The target was a bacterial DUF5655 domain-containing protein.

Target sequence: MGNHVEIETFIDQWPESSNGCQAVFSRLYDFLKRLSGTRIEFHARPGITYSLRGVPQNDSHYPLFVMIDVIDDQPRWLSVCFYEQLVNDAEGRGDTVPGGLLGEDGLCFDVESEDEELIHYLMQLIAEACEAVGE

Starting nanobody, numbered sequentially along the chain: EVQLVESGGGLVQPGGSLRLSCVGSGRLSSFRYLGWYRQAPGQEPEFLARITSRGNTIYADSVKGRFTISRDLAKSTVYLQMDYLKPEDTAVYYCNALRISDGIRAWGQGTQVTVSS

Modelled complex:
């Protein structure tokens, strides 16, 4: 069940900003599109958050494997969250949010700029979470 | 579910300081972002500051260097230290908590800050 037109429209209508988060969001969305055995959900809550979610197609204990949220509008920045059990944050870069991911403990990362090292690290975790949620 | 209550507002002379507190009725640890906004009569609400779950702070340019956000999660409390207050800082100040996973955003009732000239 793809919302690709809605998501692409959302990206196209991104408010002007110098922080590069539009490009990061677009890259993460493109990455999610390439993952097999999953689908993408988009939950817009204007004035609050805009949530891009990677969701397993098969039954899983977890309702999603990654949540990529756009926070605020001026400026926008990104919060990328995982269930702790789905990823190994070997470099200790995440922040644990007790009960903060649909009632379970989340591991969250802030993206406020086009930080290539962080983006690649997050893509690795997204792929890891996608594989783990399928088990 | 979580209710927020601000305190510490009042009347202060220009150049003065105030410390606002915001107490949550439940735990704040599940909220990814805790922050402060203000609204003057006839104005749009203005973002002031937020603190992330990892403790990083972000400030609006209008208050950077004068305002400091902090928190004590064990006490379910968020603080805003306001220094070098100006008449244009007169507003109702609101604390805010956002849990991004379900979009729950809690607001306080507000506390009035008046900087008299």
């Amino acid at each position: 069940m793809g919302n690709h037109v809605e998501i692409e429209t959302f990206i196209d209508q991104w408010p002007e900003s110098s922080n590069g988060c539009q490009a990061v969001f677009s890259r993460l969305y493109d990455f999610l599109k390439r993952l097999s055995g999953t689908r993408i959900e988009f939950h817009a809550r204007p004035g609050i958050t805009y949530s891009l979610r990677g969701v397993p197609q098969n039954d899983s204990h977890y309702p999603l494997f990654v949540m990529i949220d756009v926070i605020d509008d001026q400026p926008r920045w990104l919060s990328v969250c995982f269930y702790e059990q789905l990823v190994n944050d070997a470099e200790g870069r995440g922040d644990t949010v007790p009960g903060g991911l649909l009632g379970e403990d989340g591991l969250c990362f802030d993206v406020e700029s086009e930080d290539e090292e962080l983006i690649h690290y997050l893509m690795q975790l997204i792929a890891e979470a996608c594989e783990a949620v399928g088990e | 579910e979580v209710q927020l209550v601000e305190s510490g507002g009042g009347l202060v002379q220009p150049g003065g300081s105030l410390r606002l507190s915001c107490v949550g009725s439940g735990r704040l640890s599940s909220f990814r972002y805790l922050g402060w906004y203000r609204q003057a009569p006839g104005q749009e609400p203005e973002f002031l500051a937020r603190i992330t779950s990892r403790g990083n702070t972000i400030y609006a340019d209008s208050v950077k260097g004068r305002f400091t956000i902090s928190r004590d999660l064990a006490k379910s409390t968020v603080y805003l230290q306001m220094d070098y207050l100006k008449p244009e800082d007169t507003a109702v100040y609101y604390c805010n908590a956002l849990r991004i996973s379900d979009g729950i955003r809690a607001w306080g009732q507000g506390t009035q800050v008046t900087v008299s000239s």

All structures and binding effects here came from computation rather than measurement.

The first design, R27H+L98V, was predicted to bind far worse than the starting nanobody. R27 in CDR1 had no consistent partner, whereas L98 in CDR3 rested against target T49 and I71. The mutant could not be placed reliably on the target. Valine may have been too short to reach that patch, though neither mutation was tested alone.

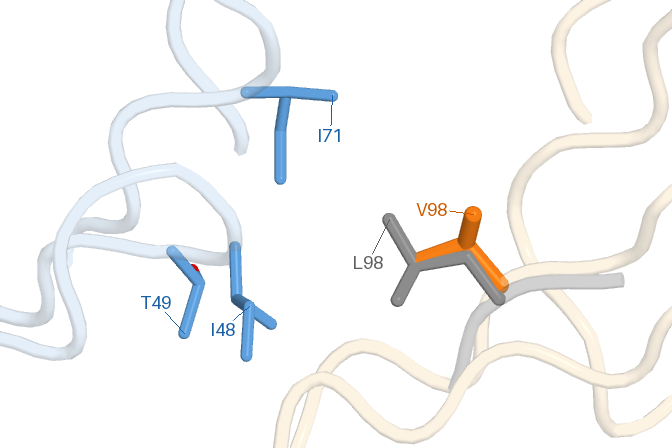
L98V beside target I48, T49 and I71, with the old side chain in gray, the new one in orange and target residues in blue. In every panel, a dashed line is a polar contact in that particular model; the text follows the consensus of the predictions, so the two can differ.

After S29M+S101P, the modelled interface was much less stable, and the starting nanobody remained the working design. Binder S29 had only grazed target V97 and P98. Binder S101 had hydrogen-bonded to the backbone of target G100 and L102 and, through its own backbone, to target R53. No dependable structure emerged, but proline lacks a hydroxyl and restricts the backbone, so it could have disrupted those bonds.

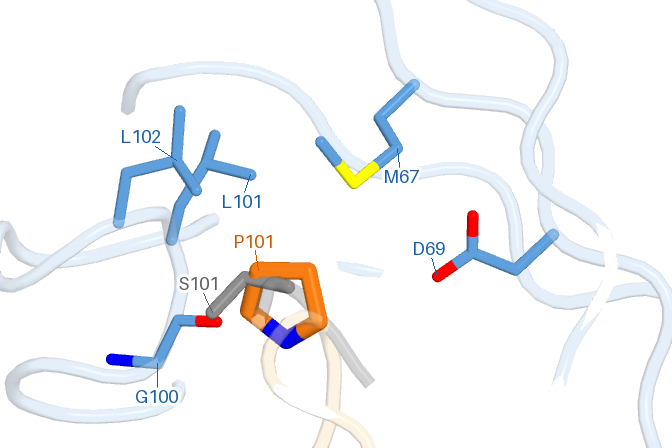
S101P beside target M67, D69, G100, L101 and L102.

Carrying Y33F+R54K, the binder was impaired in predicted binding, and the pair was dropped. Y33 in CDR1 had lain against target I71 and W77 and hydrogen-bonded to W77 and D110, while R54 in CDR2 leaned on target D95. Phenylalanine keeps the ring without the hydroxyl, so lost hydrogen bonds were one possible cause, although the new contacts were uncertain.

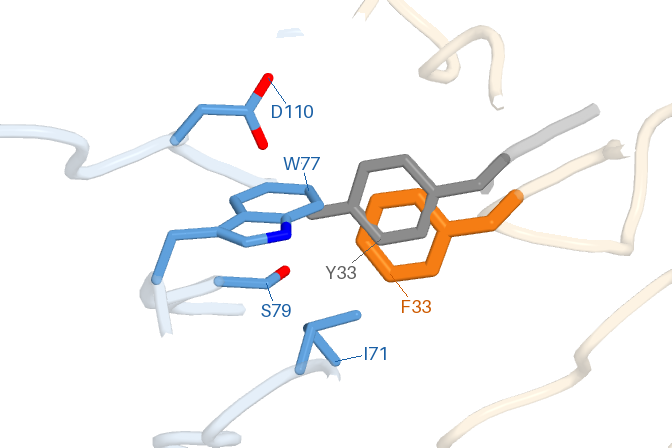
Y33F with target I71, W77, S79 and D110.

The complex bearing R50M+S101V was expected to be far looser than that of the working design. R50 in CDR2 had touched target W77, and binder S101 had nestled against target L101 and L102. Both replacements removed polar groups, and branched valine may have fitted poorly where serine made hydrogen bonds. There was no trustworthy model to check this against.

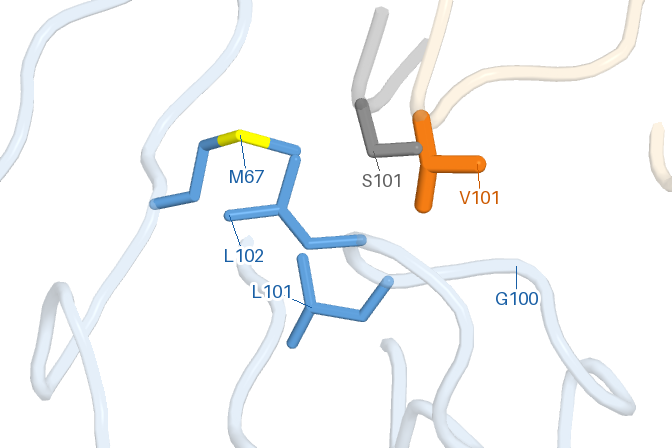
S101V with target M67, G100, L101 and L102.

For S53R, the computed strength of binding grew, making this the working design. The CDR2 serine had only brushed target V97, whereas arginine hydrogen-bonded to the backbone of target T96 and lay against P98. Elsewhere, binder F47 gained contact with target P75 and W77, and binder R50 formed a salt bridge with target D110. Some of the benefit may therefore have come from the nanobody settling differently.

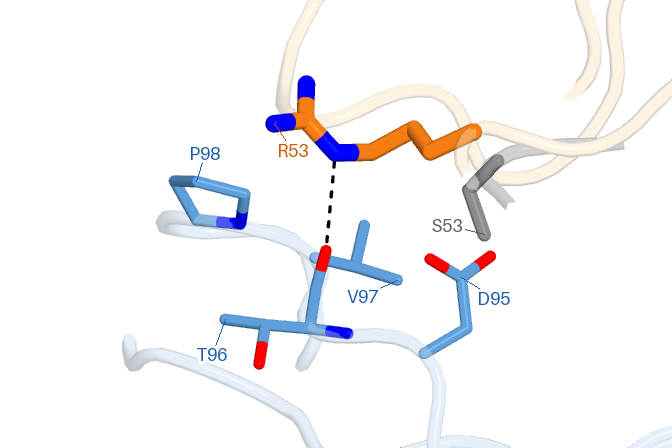
S53R alongside target D95, T96, V97 and P98.

After T52N, the binder was predicted to bind more loosely, so threonine stayed. It had sat at the fringe of target D95 and D110, and asparagine added a hydrogen bond to D110. Binder I100 also gained contacts with target R45 and D69. However, target W77 lost its hydrogen bond with binder Y33 and its packing with F47, and binder D102 lost its backbone bond to target R45. Those losses apparently outweighed the gains.

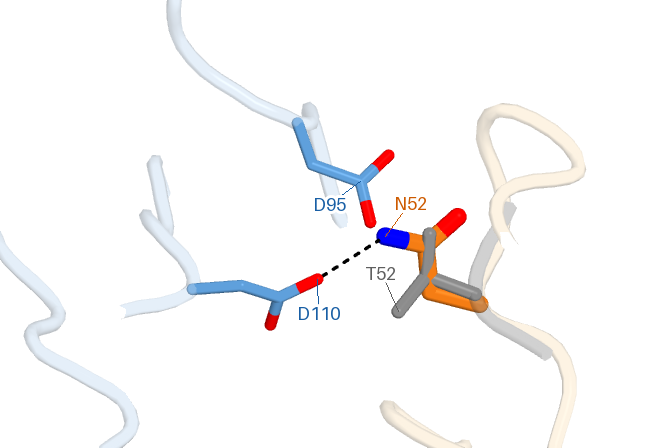
T52N near target D95 and D110.

According to the prediction, T52V bound the target far worse than the working design. Its binding geometry was unresolved. Valine is nearly threonine's shape, with a methyl in place of the hydroxyl. Together with the asparagine result, this suggested that both shape and polarity mattered beside the target's acidic D95 and D110.

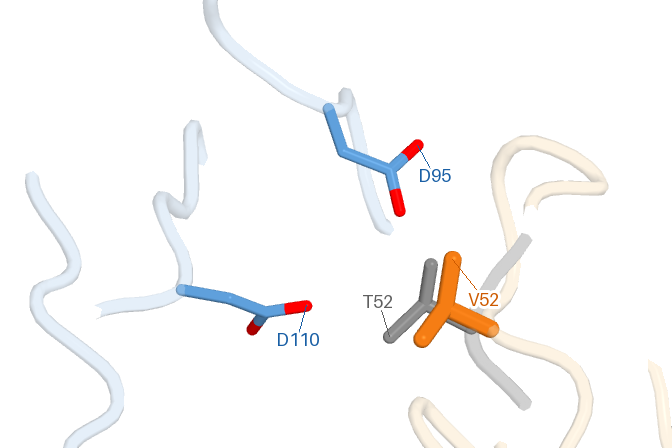
T52V near target D95 and D110.

The interface after R105V was computed to be much less stable, and the mutation was discarded. This CDR3 arginine had formed a salt bridge with target D72, which a short, uncharged valine cannot supply. Losing that pairing was the simplest explanation, though the mutant gave no reliable complex to inspect.

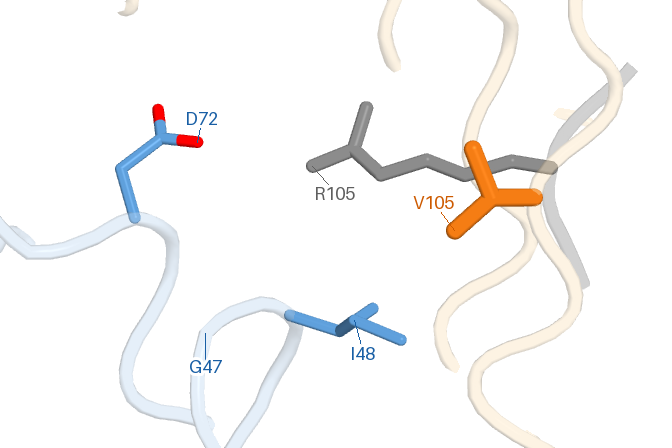
R105V with target G47, I48 and D72.

With Y33T+S101H, predicted binding was severely impaired relative to the working design. Threonine removed the ring that had covered target I71 and W77. Histidine put a ring where the small serine had fitted against target L101 and L102, its backbone bonded to target R45 and R53. The new arrangement was unclear, but a gap at one site or crowding at the other could have been responsible.

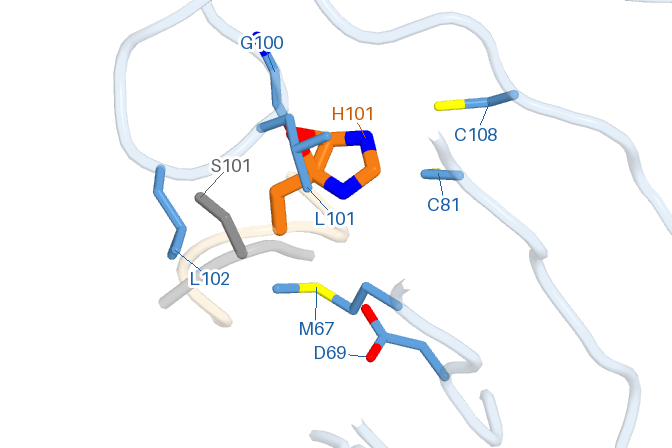
S101H among target M67, D69, C81, G100, L101, L102 and C108.

The complex formed with S30T+I58N was modelled as looser, and neither mutation was kept. Threonine rested on target G99, which serine had only skimmed. At binder position 58, a hydrogen bond to target E112 replaced isoleucine's packing against W77 and E112. Binder F47 also left target P75 and W77, and binder R50 lost its bridge to target D110. Reduced cover over W77 may have cost more than the new contacts returned.

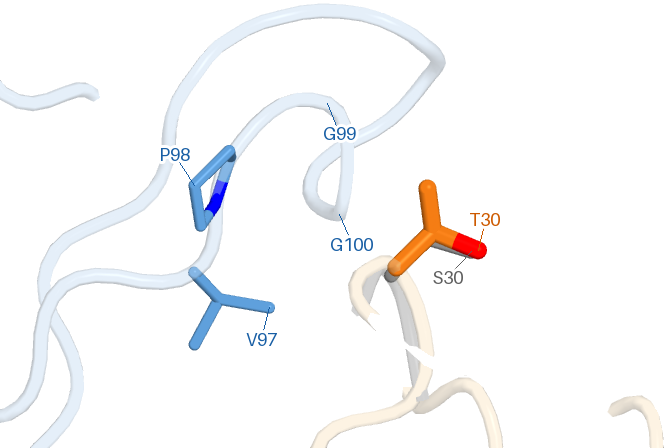
S30T beside target V97, P98, G99 and G100.

For R50W+D102P, the expected strength of binding shrank sharply, leaving the working design unchanged. Binder R50 had contacted target W77 and paired with D110 and E112, while the backbone of binder D102 bonded to target R45. No convincing placement was found. Tryptophan removed the charge facing an acidic patch, and proline may have distorted CDR3.

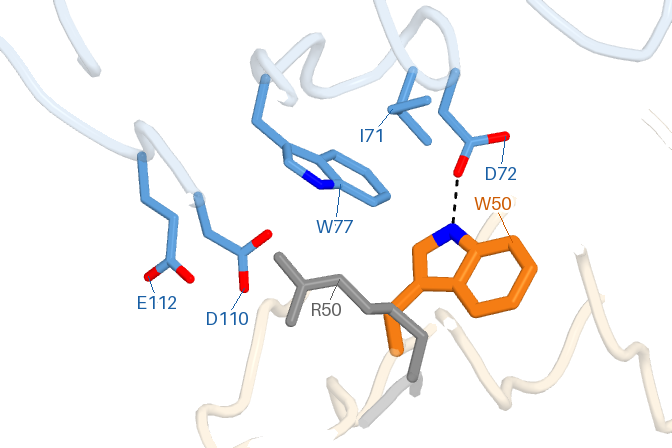
R50W with target I71, D72, W77, D110 and E112.

After R54G+I100V, the binder was predicted to bind tighter, and both mutations joined S53R in the working design. Glycine gave up arginine's contacts along target G92 to D95, keeping only the backbone hydrogen bond to D95. Binder V100 sat against target D69 and I71, where isoleucine had met M67 and I71. Binder R32 also gained a hydrogen bond to target S79, and binder S101 reached target M67. Smaller side chains perhaps let the loops seat better, but neither mutation could be credited alone.

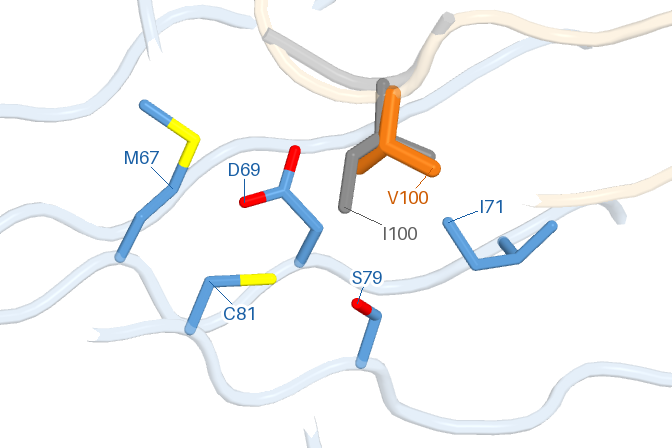
I100V among target M67, D69, I71, S79 and C81.

The R50I+G54N design bound far worse than the working design in the prediction and was set aside. Isoleucine could not reproduce arginine's salt bridges to target D110 and E112, and asparagine may have disturbed the backbone bond from binder position 54 to target D95. Without a dependable structure, both explanations remained tentative.

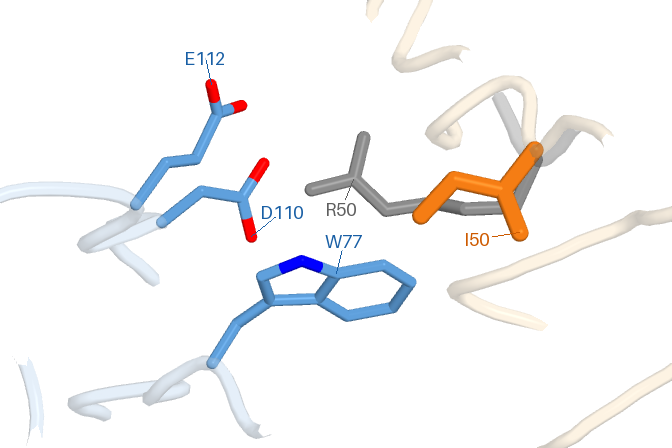
R50I near target W77, D110 and E112.

With Y33A+D102Y, the computed interface was much less stable, so this pair was also dropped. Alanine removed both the ring against target I71 and W77 and the hydroxyl available to W77 and D110. Binder D102 had held target R45 through its backbone, which a bulky tyrosine might have displaced. How the mutant sat on the target was uncertain.

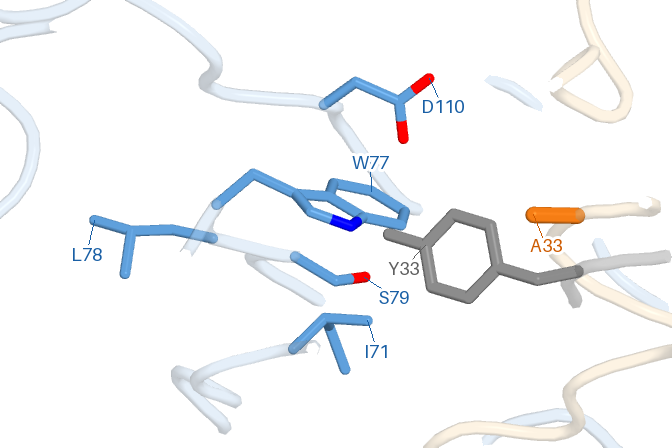
Y33A with target I71, W77, L78, S79 and D110.

Carrying R53S+R99L, the binder was greatly improved in predicted binding and became the working design. The restored serine hydrogen-bonded to the backbone of target T96 and touched V97, replacing arginine's contact with P98. Binder L99 met target G100, where arginine had lacked a stable partner. In CDR1, S30 traded contact with target G99 for a bond to the P98 backbone, R32 lost its bond to target S79 but packed against D95, and Y33 switched a hydrogen bond from target W77 to S79. Since S53R had helped earlier, either leucine drove the gain or the preference at position 53 depended on the other mutations.

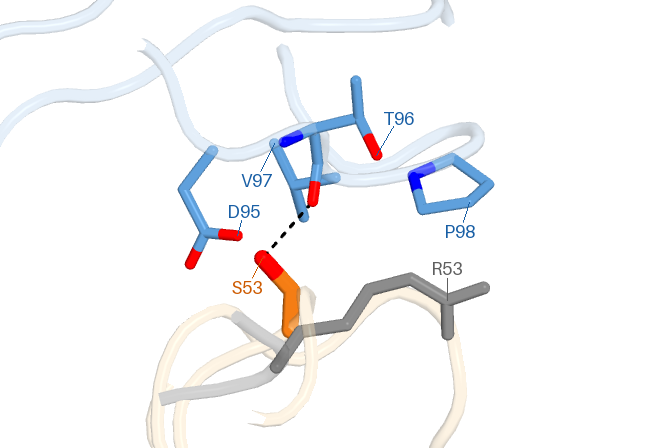
R53S alongside target D95, T96, V97 and P98.

That design was the best overall. It differed from the start by R54G+R99L+I100V and was predicted to bind far better, with a confidently modelled interface.

Final sequence: EVQLVESGGGLVQPGGSLRLSCVGSGRLSSFRYLGWYRQAPGQEPEFLARITSGGNTIYADSVKGRFTISRDLAKSTVYLQMDYLKPEDTAVYYCNALLVSDGIRAWGQGTQVTVSS

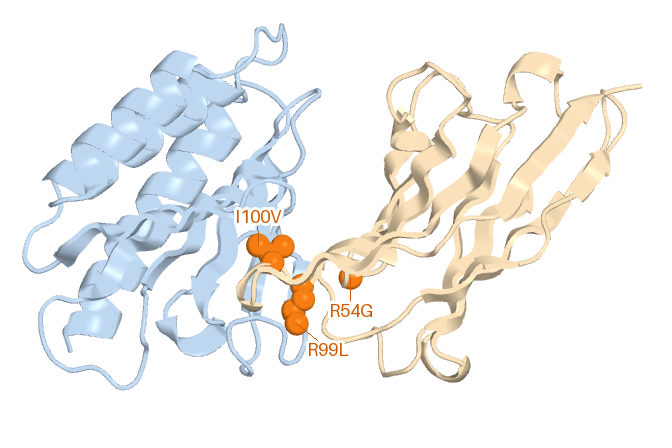
The final complex, with the target in pale blue, the binder in pale orange and side chains that differ from the start as orange spheres.

Overall, the predictions favored positive binder residues facing the target's acids: R32 at D95 and D110, R50 at E112, and R105 at D72. They favored a tyrosine at binder position 33, covering target I71 and W77 while making hydrogen bonds, and an aliphatic CDR3 stretch, with L98 on target T49 and I71, L99 on G100, and V100 on M67 and D69. Small residues suited the remaining sites, with binder T52, S53 and G54 following target D95 to V97, and binder S101 bonding to the backbone of target G100 and L102.

The clearest changes to avoid, each tested alone, were T52N, T52V and R105V. Every design that replaced binder Y33, R50, S101 or D102 also had weaker predicted binding, although those mutations always came in pairs, so their individual costs remained unknown.